# A nanobody against a cassava CCR4-NOT subunit 9-like protein

The target is CCR4-NOT transcription complex subunit 9-like from cassava (Manihot esculenta), possibly one domain of the full protein.

Target sequence: MHHESLRRSSLVVLEALVKVDDAKVIGFFLKYDMITSFLNCMEFGGALSRTTATFIVHRILLNKDVLSHCDQAGRFLDILRRLELMINKLAKDGSLAEDTRKQLLKQIILCYHRLSENPSAYAKLRNRLPKELRDSSFTDILHVNFKGFTFTVRV

Starting nanobody: QVQLQESGGGLVQAGGSLRLSCAASGRTDSIGAMGWFRQAPGKEREFVAAIGLIDGSTKYVDSVKGRFTISRDNSKNTVYLEMNSLKPEDTAVYYCGASFFHHLGPDDLDNINYWGQGTQVTVSS

Folding the sequences together gives this model.
Amino acid sequence: MHHESLRRSSLVVLEALVKVDDAKVIGFFLKYDMITSFLNCMEFGGALSRTTATFIVHRILLNKDVLSHCDQAGRFLDILRRLELMINKLAKDGSLAEDTRKQLLKQIILCYHRLSENPSAYAKLRNRLPKELRDSSFTDILHVNFKGFTFTVRV
Amino acid sequence: QVQLQESGGGLVQAGGSLRLSCAASGRTDSIGAMGWFRQAPGKEREFVAAIGLIDGSTKYVDSVKGRFTISRDNSKNTVYLEMNSLKPEDTAVYYCGASFFHHLGPDDLDNINYWGQGTQVTVSS
Repeated sequence: MHHESLRRSSLVVLEALVKVDDAKVIGFFLKYDMITSFLNCMEFGGALSRTTATFIVHRILLNKDVLSHCDQAGRFLDILRRLELMINKLAKDGSLAEDTRKQLLKQIILCYHRLSENPSAYAKLRNRLPKELRDSSFTDILHVNFKGFTFTVRV
Repeated sequence: QVQLQESGGGLVQAGGSLRLSCAASGRTDSIGAMGWFRQAPGKEREFVAAIGLIDGSTKYVDSVKGRFTISRDNSKNTVYLEMNSLKPEDTAVYYCGASFFHHLGPDDLDNINYWGQGTQVTVSS
């Protein structure tokens, strides 16, 4: 309980920082290897913490220096593994409120979309796209175009 | 699901004041921020002001800074927009919006998870 409260408070601050889109903030994240911490929060914790952390991960992946760092450090497979586990759990987890499920799924899909734009990440992604994004597991939430990894979250 | 109910709109003379209220109900534990957007006839809906429900941080569009104040009640289920020194240009339907994210700004129209029905504010000269 105290751990989740501290996690949430830290993520609120980090949400504000990534929205500034400042190269110095990104440099700080890379210097102190904060990407690993964001990935851990993305995979674990309460639903709000996971959603905020996934938003943060998506936002920093928009930065090309972050993508280059991930490629050079061999991080793409770990990121893809975590996203796959999150999708598998989300498809099976009946305890989440529907609106929370939708928001978390949206952020995960944005991460996949961004990674698919990087050739190195895409080469790894094409063999690891979860079946739950291609079958009927999320048809009540997603409109899926299989040919181009096009996903639309239903409102 | 979260439901948002606005109140407090109306007709006021230029230079006057209004106070808008937005009460959130339902599963409000997931809401990180709430705010106000407005839509004048023939225009796109635009950000006005927002408040974070965890840290109390506020953001305003430049055109309302110093005239509008956003606040929240102790329960964090109701937010208010105090509108002072109103101008005819402030005439619009004002919508309450709520988001899972903790900080909202002008670029966050697509990050609003729930909308109210809107309340009309009309400022006459």

Residues are numbered sequentially along each chain, with no antibody numbering scheme. All structures and binding changes here come from a prediction model, and none is measured.

The starting design sits against a largely helical surface, mainly through CDR3. Binder F100 and F101 lie against target Q103, with F101 also reaching target E15, F55 and Q107. Binder H102 and H103 hydrogen-bond to target E15, and binder D108 forms a salt bridge with target K19. Further along the loop, binder D110 makes a backbone hydrogen bond to target K106, and binder N113 hydrogen-bonds to target Q103. Target D99 meets binder F100 and Y114 and pairs with R27 of CDR1.

Every mutation is in the binder. Each trial builds on, and is compared with, the best design so far, called the reference.

## CDR3 around target F55 and L110

Trial 1. Once D110Y and N111L are introduced, the nanobody is predicted to become a much tighter binder. Y110 keeps the backbone hydrogen bond to target K106 and adds a ring that rests on target L110. N111 only grazed target K106, whereas L111 settles against target F55. Elsewhere, binder F100 gains target T100, while H102 and H103 give up some contact with target E15 and V12. Covering hydrophobic surface with larger, less polar side chains plausibly explains the gain, though the two mutations cannot be credited separately. Both enter the reference.

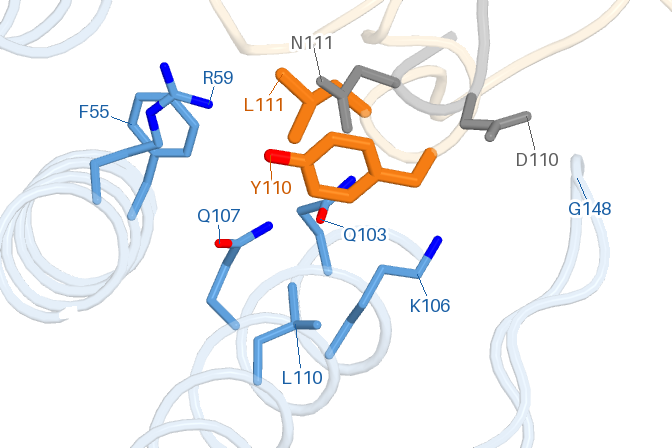
D110Y and N111L near target F55, K106 and L110, with old side chains in gray, new ones in orange and target residues in blue. In every panel, a dashed line is a polar contact in that particular model; the description keeps to bonds found in a majority of the models.

Trial 2. Under F101W, predicted binding to the target is far worse. In the reference, F101 nestles among target E15, T51, F55 and Q103. With tryptophan, the model cannot place the nanobody reliably, so there are no new contacts to interpret. The larger indole may not fit a space that suits a phenyl ring. F101 stays.

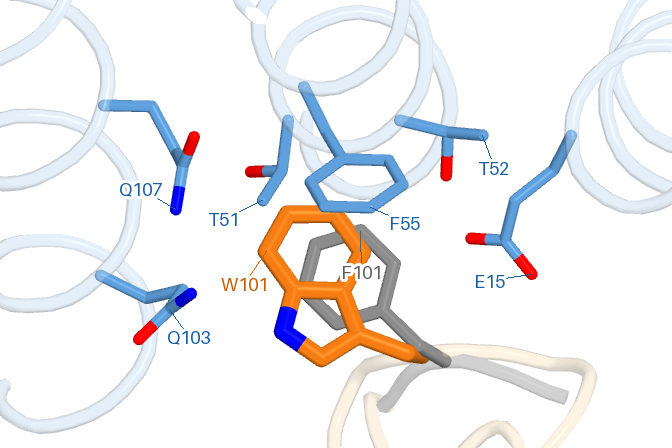
F101W with target E15, T51, F55 and Q103.

Trial 3. Introduced into the reference, L111Q produces a large loss in computed binding. Leucine lay against target F55, but glutamine leaves that ring and only brushes target K19. Binder Y110 also loses target L110, and S30 loses target L48. New contacts from binder R27, H102 and H103 do not make up the difference. A polar amide is probably a poor substitute for leucine beside F55, and L111 may also help hold its neighbor in place. L111 is kept.

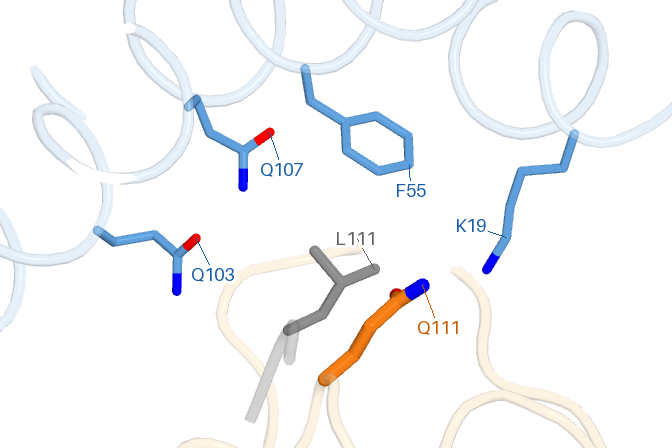
L111Q with target K19, F55, Q103 and Q107.

Trial 4. The modelled interaction between the target and the F101S, Y114M variant suffers badly. Serine removes the ring that lay against target F55 and its neighbors. Methionine replaces a tyrosine that both leaned on target D99 and hydrogen-bonded to it. No dependable binding arrangement emerges, and the loss cannot be assigned to either mutation alone. Neither is carried forward.

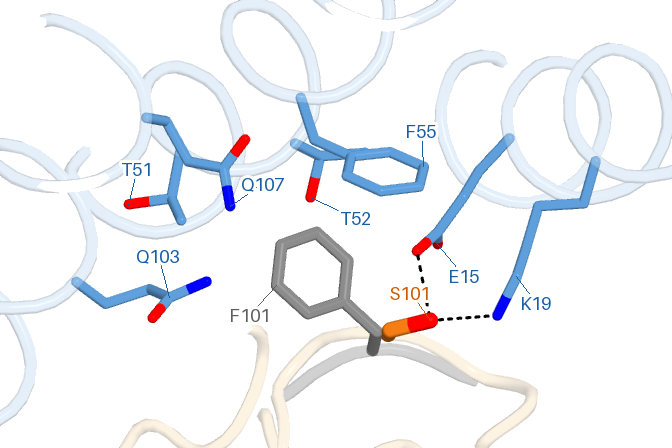
F101S with target E15, T51, F55 and Q103.

Trial 5. Given F101T, the model expects greatly diminished binding. The complex again becomes too uncertain to read. Threonine is short and polar, and probably cannot span the space between target E15, T51, F55 and Q103 as phenylalanine does. With tryptophan also disfavored, the site appears to need a close match in size and shape. The reference is unchanged.

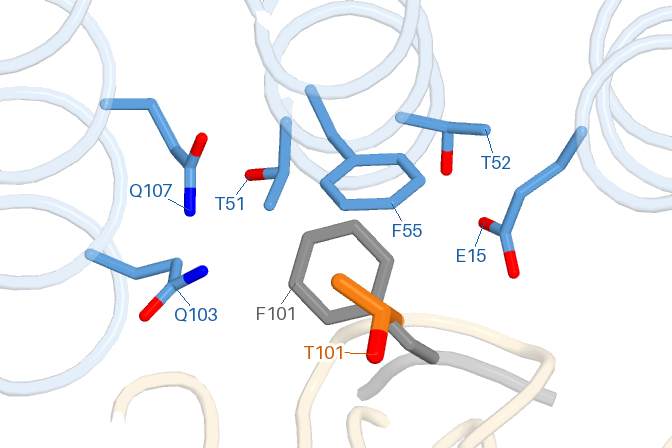
F101T with target E15, T51, F55 and Q103.

Trial 6. The Y110F variant is predicted to be less able to bind the target. Like tyrosine, phenylalanine keeps the backbone hydrogen bond to target K106 and sits against target L110. The only contact lost is elsewhere, between binder S30 and target L48. The tyrosine hydroxyl seems to be useful, but the contacts do not show why. Y110 stays.

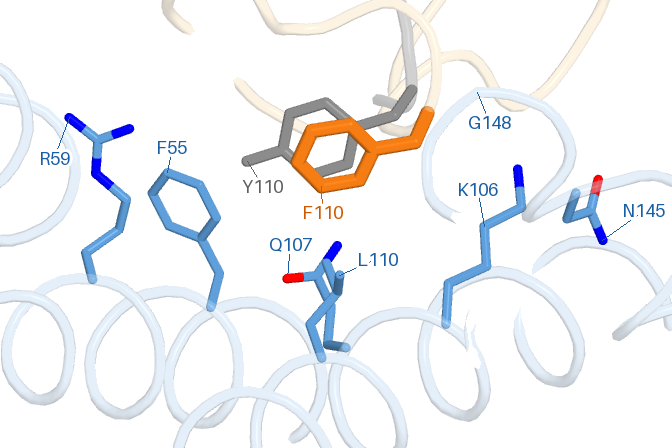
Y110F with target R59, K106, Q107 and L110.

## The CDR3 stem near target D99 and Q103

Trial 7. Once L109F and N113D are introduced, the nanobody is expected to become a weaker binder. L109 had no consistent partner, and F109 just skims target K147. N113 lightly touched target D99 and Q103, whereas D113 hydrogen-bonds to Q103. Binder F100 trades target D99 and T100 for T51, H102 regains packing against target E15, and S30 leaves target L48. An added negative charge near target D99 could offset the new hydrogen bond, but the paired mutations leave the cause open. Both are dropped.

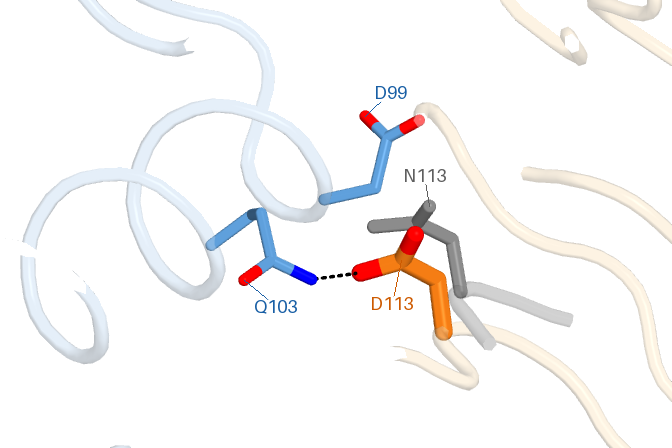
N113D with target D99 and Q103.

Trial 8. Under Y114N, predicted binding is far better. Tyrosine lay against target D99 and hydrogen-bonded to it, while asparagine makes only a glancing contact. Around it, binder R27 recovers the salt bridge to D99 that it had in the starting design, N113 rests against target Q103, and H102 fits more closely against target E15. Binder S30 and H103 lose some contact. One reading is that removing the bulky ring gives R27 better access to D99, so that a weaker local contact allows a better arrangement overall. Y114N joins the reference.

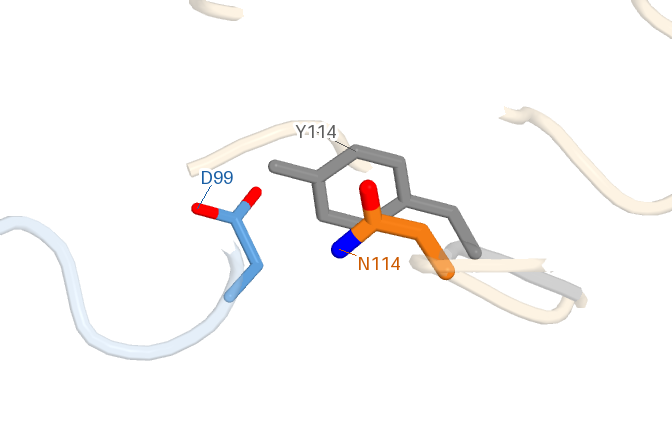
Y114N beside target D99.

## CDR3 along target E15, K19 and F55

Trial 9. Introduced into the reference, H102F produces a large drop in predicted binding. Histidine lay against target V12 and E15 and hydrogen-bonded to E15 through both backbone and side chain. Phenylalanine keeps the backbone bond and spreads further, onto target R8, L11 and T52, but it cannot make the side-chain bond. Binder F101 and H103 also gain contacts, while Q1 loses target D99. The likely cost is covering a carboxylate without supplying a polar partner, which the broader packing does not repay. H102 stays.

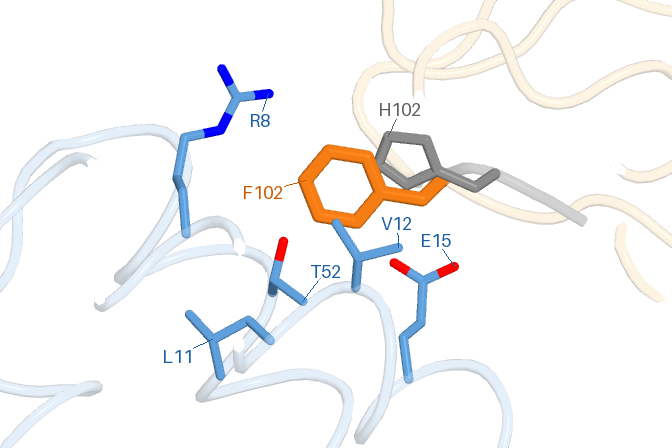
H102F with target R8, L11, V12, E15 and T52.

Trial 10. The computed interaction between the target and the Y110R, L111F variant suffers heavily. In the reference, Y110 covers target L110, L111 covers target F55, and both now make backbone hydrogen bonds to target Q103. The variant has no reliable placement. Arginine brings positive charge close to target K106, and phenylalanine may be too bulky for the leucine's space, so either could be responsible. Neither is kept.

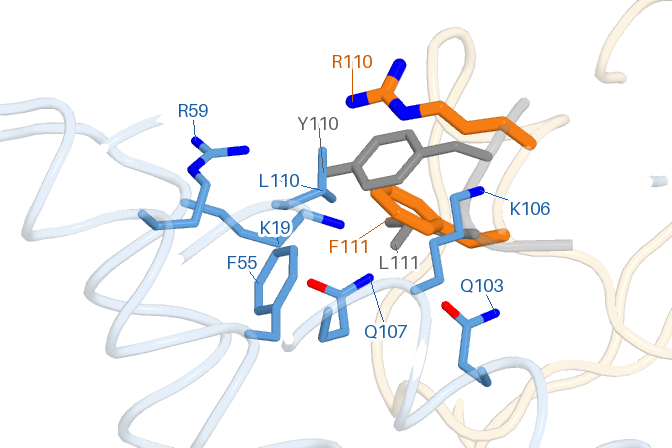
Y110R and L111F with target F55, Q103, K106 and L110.

Trial 11. Given D108P, the model expects sharply diminished binding. The aspartate formed a salt bridge with target K19, and with proline the nanobody no longer docks convincingly. Proline removes the charge and also restricts the backbone, so the loss may reflect the missing ion pair, a distorted loop or both. D108 is retained.

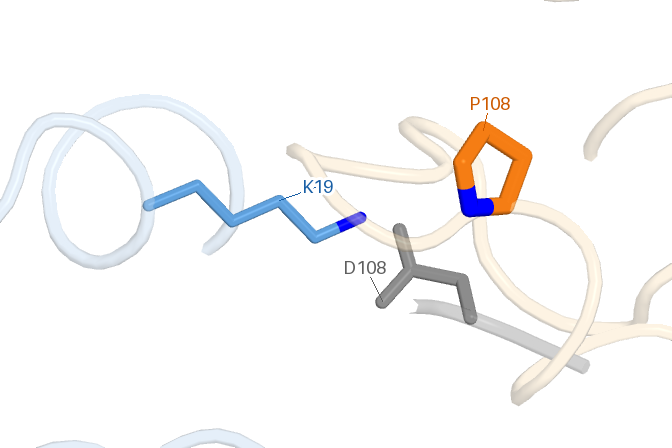
D108P beside target K19.

Trial 12. The F101D variant is predicted to leave the nanobody far less able to bind. The ring's contacts with target E15, T51, F55 and Q103 give way to an unresolved complex. Aspartate would underfill the space and put a negative charge near target E15. Since larger and smaller neutral side chains also fare poorly, losing the phenyl ring's fit may be explanation enough. F101 stays.

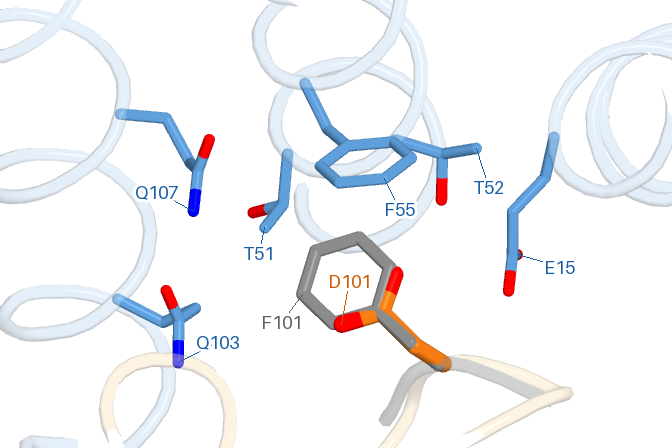
F101D laid onto the earlier design's pose, with target E15, T51, F55 and Q103.

## CDR1 and CDR3 around target L48 and T100

Trial 13. Once F100H is introduced, the nanobody is predicted to become a tighter binder. Phenylalanine lay against target L48, D99, T100 and Q103. Histidine lets go of D99, keeps the others and adds a hydrogen bond to target T100. In CDR1, R27 gains target A97 and S30 returns to target L48. This partly polar site probably suits a ring that can both pack and hydrogen-bond. F100H enters the reference.

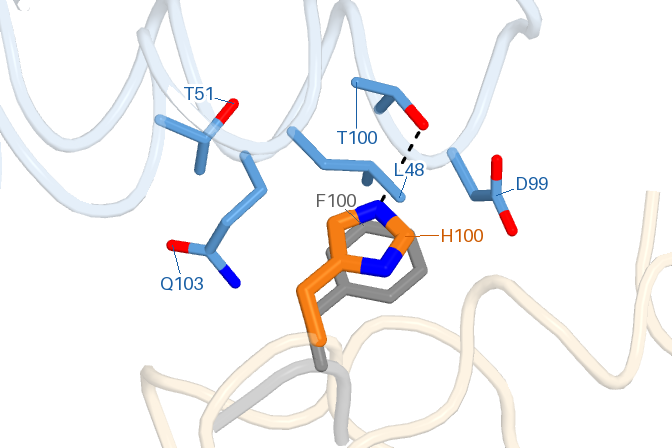
F100H with target L48, D99, T100 and Q103.

Trial 14. Under R27N and D108A together, expected binding is far worse. R27 rested on target A97 and formed a salt bridge with target D99, while D108 paired with target K19. Both replacements are shorter and uncharged, and the model finds no trustworthy fit. Losing ion pairs on opposite sides of the interface is a plausible cause, though the share of each is unknown. Both mutations are dropped.

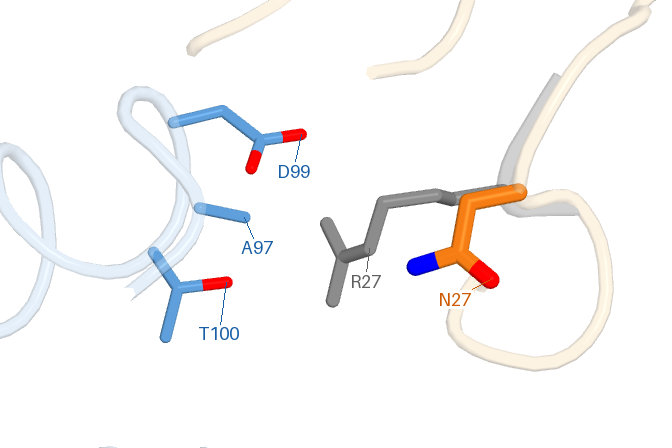
R27N laid onto the earlier design's pose, with target A97, D99 and T100.

## The middle of the CDR3 loop

Trial 15. Introduced into the reference, L104E produces a large loss in modelled binding. Leucine made only a faint contact with target K19, yet with glutamate the position of the whole nanobody becomes uncertain. So light a contact does not explain the result. The leucine may support the loop's shape, or the new charge may be unwelcome near target E15. L104 stays.

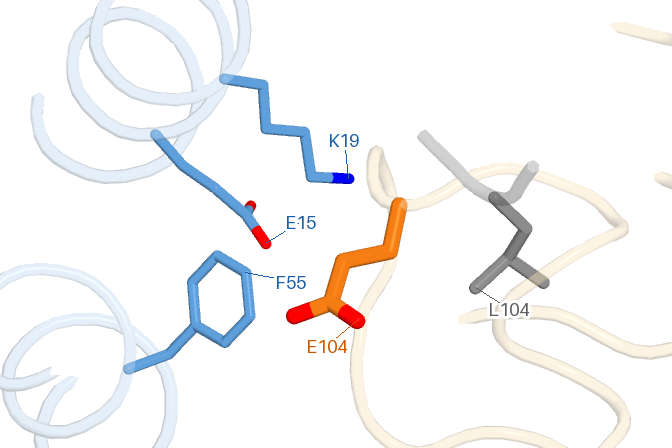
L104E with target E15, K19 and F55.

Trial 16. The predicted interaction between the target and the L109I variant is essentially unaffected. Neither leucine nor isoleucine keeps a lasting contact with the target. A swap between similar hydrophobic side chains presumably matters little at this position. The reference keeps L109.

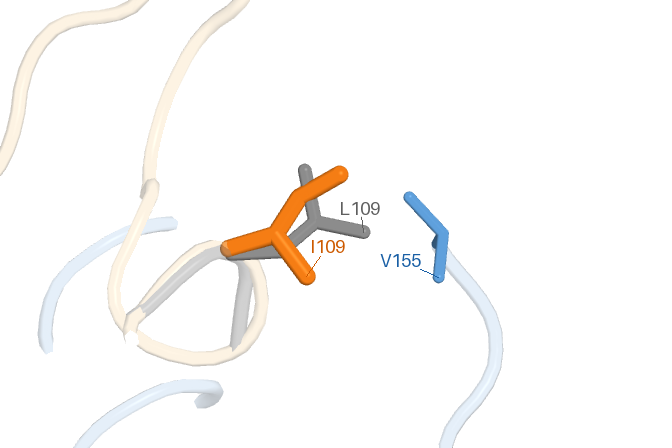
L109I with target V155.

## What the target wants from a binder

The best design is the reference from trial 13, carrying F100H, D110Y, N111L and Y114N. Its predicted binding is far better than that of the starting design, and the model is confident about its interface.

Final nanobody: QVQLQESGGGLVQAGGSLRLSCAASGRTDSIGAMGWFRQAPGKEREFVAAIGLIDGSTKYVDSVKGRFTISRDNSKNTVYLEMNSLKPEDTAVYYCGASHFHHLGPDDLYLINNWGQGTQVTVSS

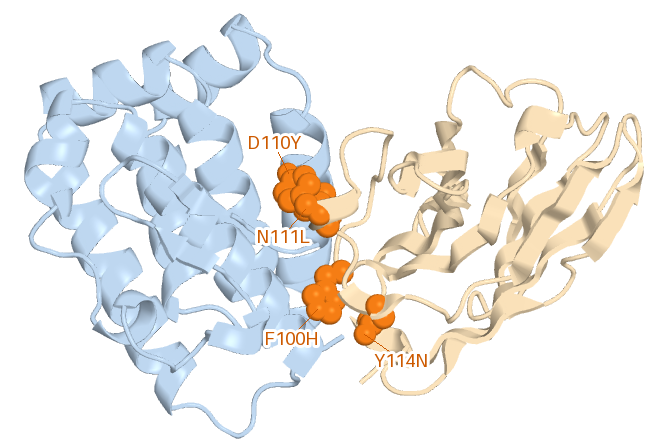
The final complex, with the target in pale blue, the binder in pale orange and the side chains that differ from the start as orange spheres.

The predictions favor a CDR3 that covers the target's hydrophobic patches with closely fitting side chains. Binder F101 and L111 lie against target F55, and binder Y110 covers target L110. Phenylalanine is preferred at binder position 101 over every replacement tried, leucine over glutamine at 111, and tyrosine over phenylalanine at 110.

Where the target offers a polar partner, the predictions favor a ring that can hydrogen-bond: binder H100 at target T100, and binder H102 at target E15. They also favor keeping binder R27 opposite target D99 and binder D108 opposite target K19, although neither salt bridge is tested cleanly on its own. At binder position 114, a small asparagine does better than tyrosine, possibly by leaving room around target D99.

The changes to avoid, on these predictions, are resizing or charging binder F101, making L111 polar, removing the hydrogen bond from H102, and placing proline at 108 or glutamate at 104. Binder position 109 tolerates isoleucine with no expected gain. More contact is not a sufficient guide here, since predicted binding falls with the broader packing of H102F and rises with the lighter touch of Y114N.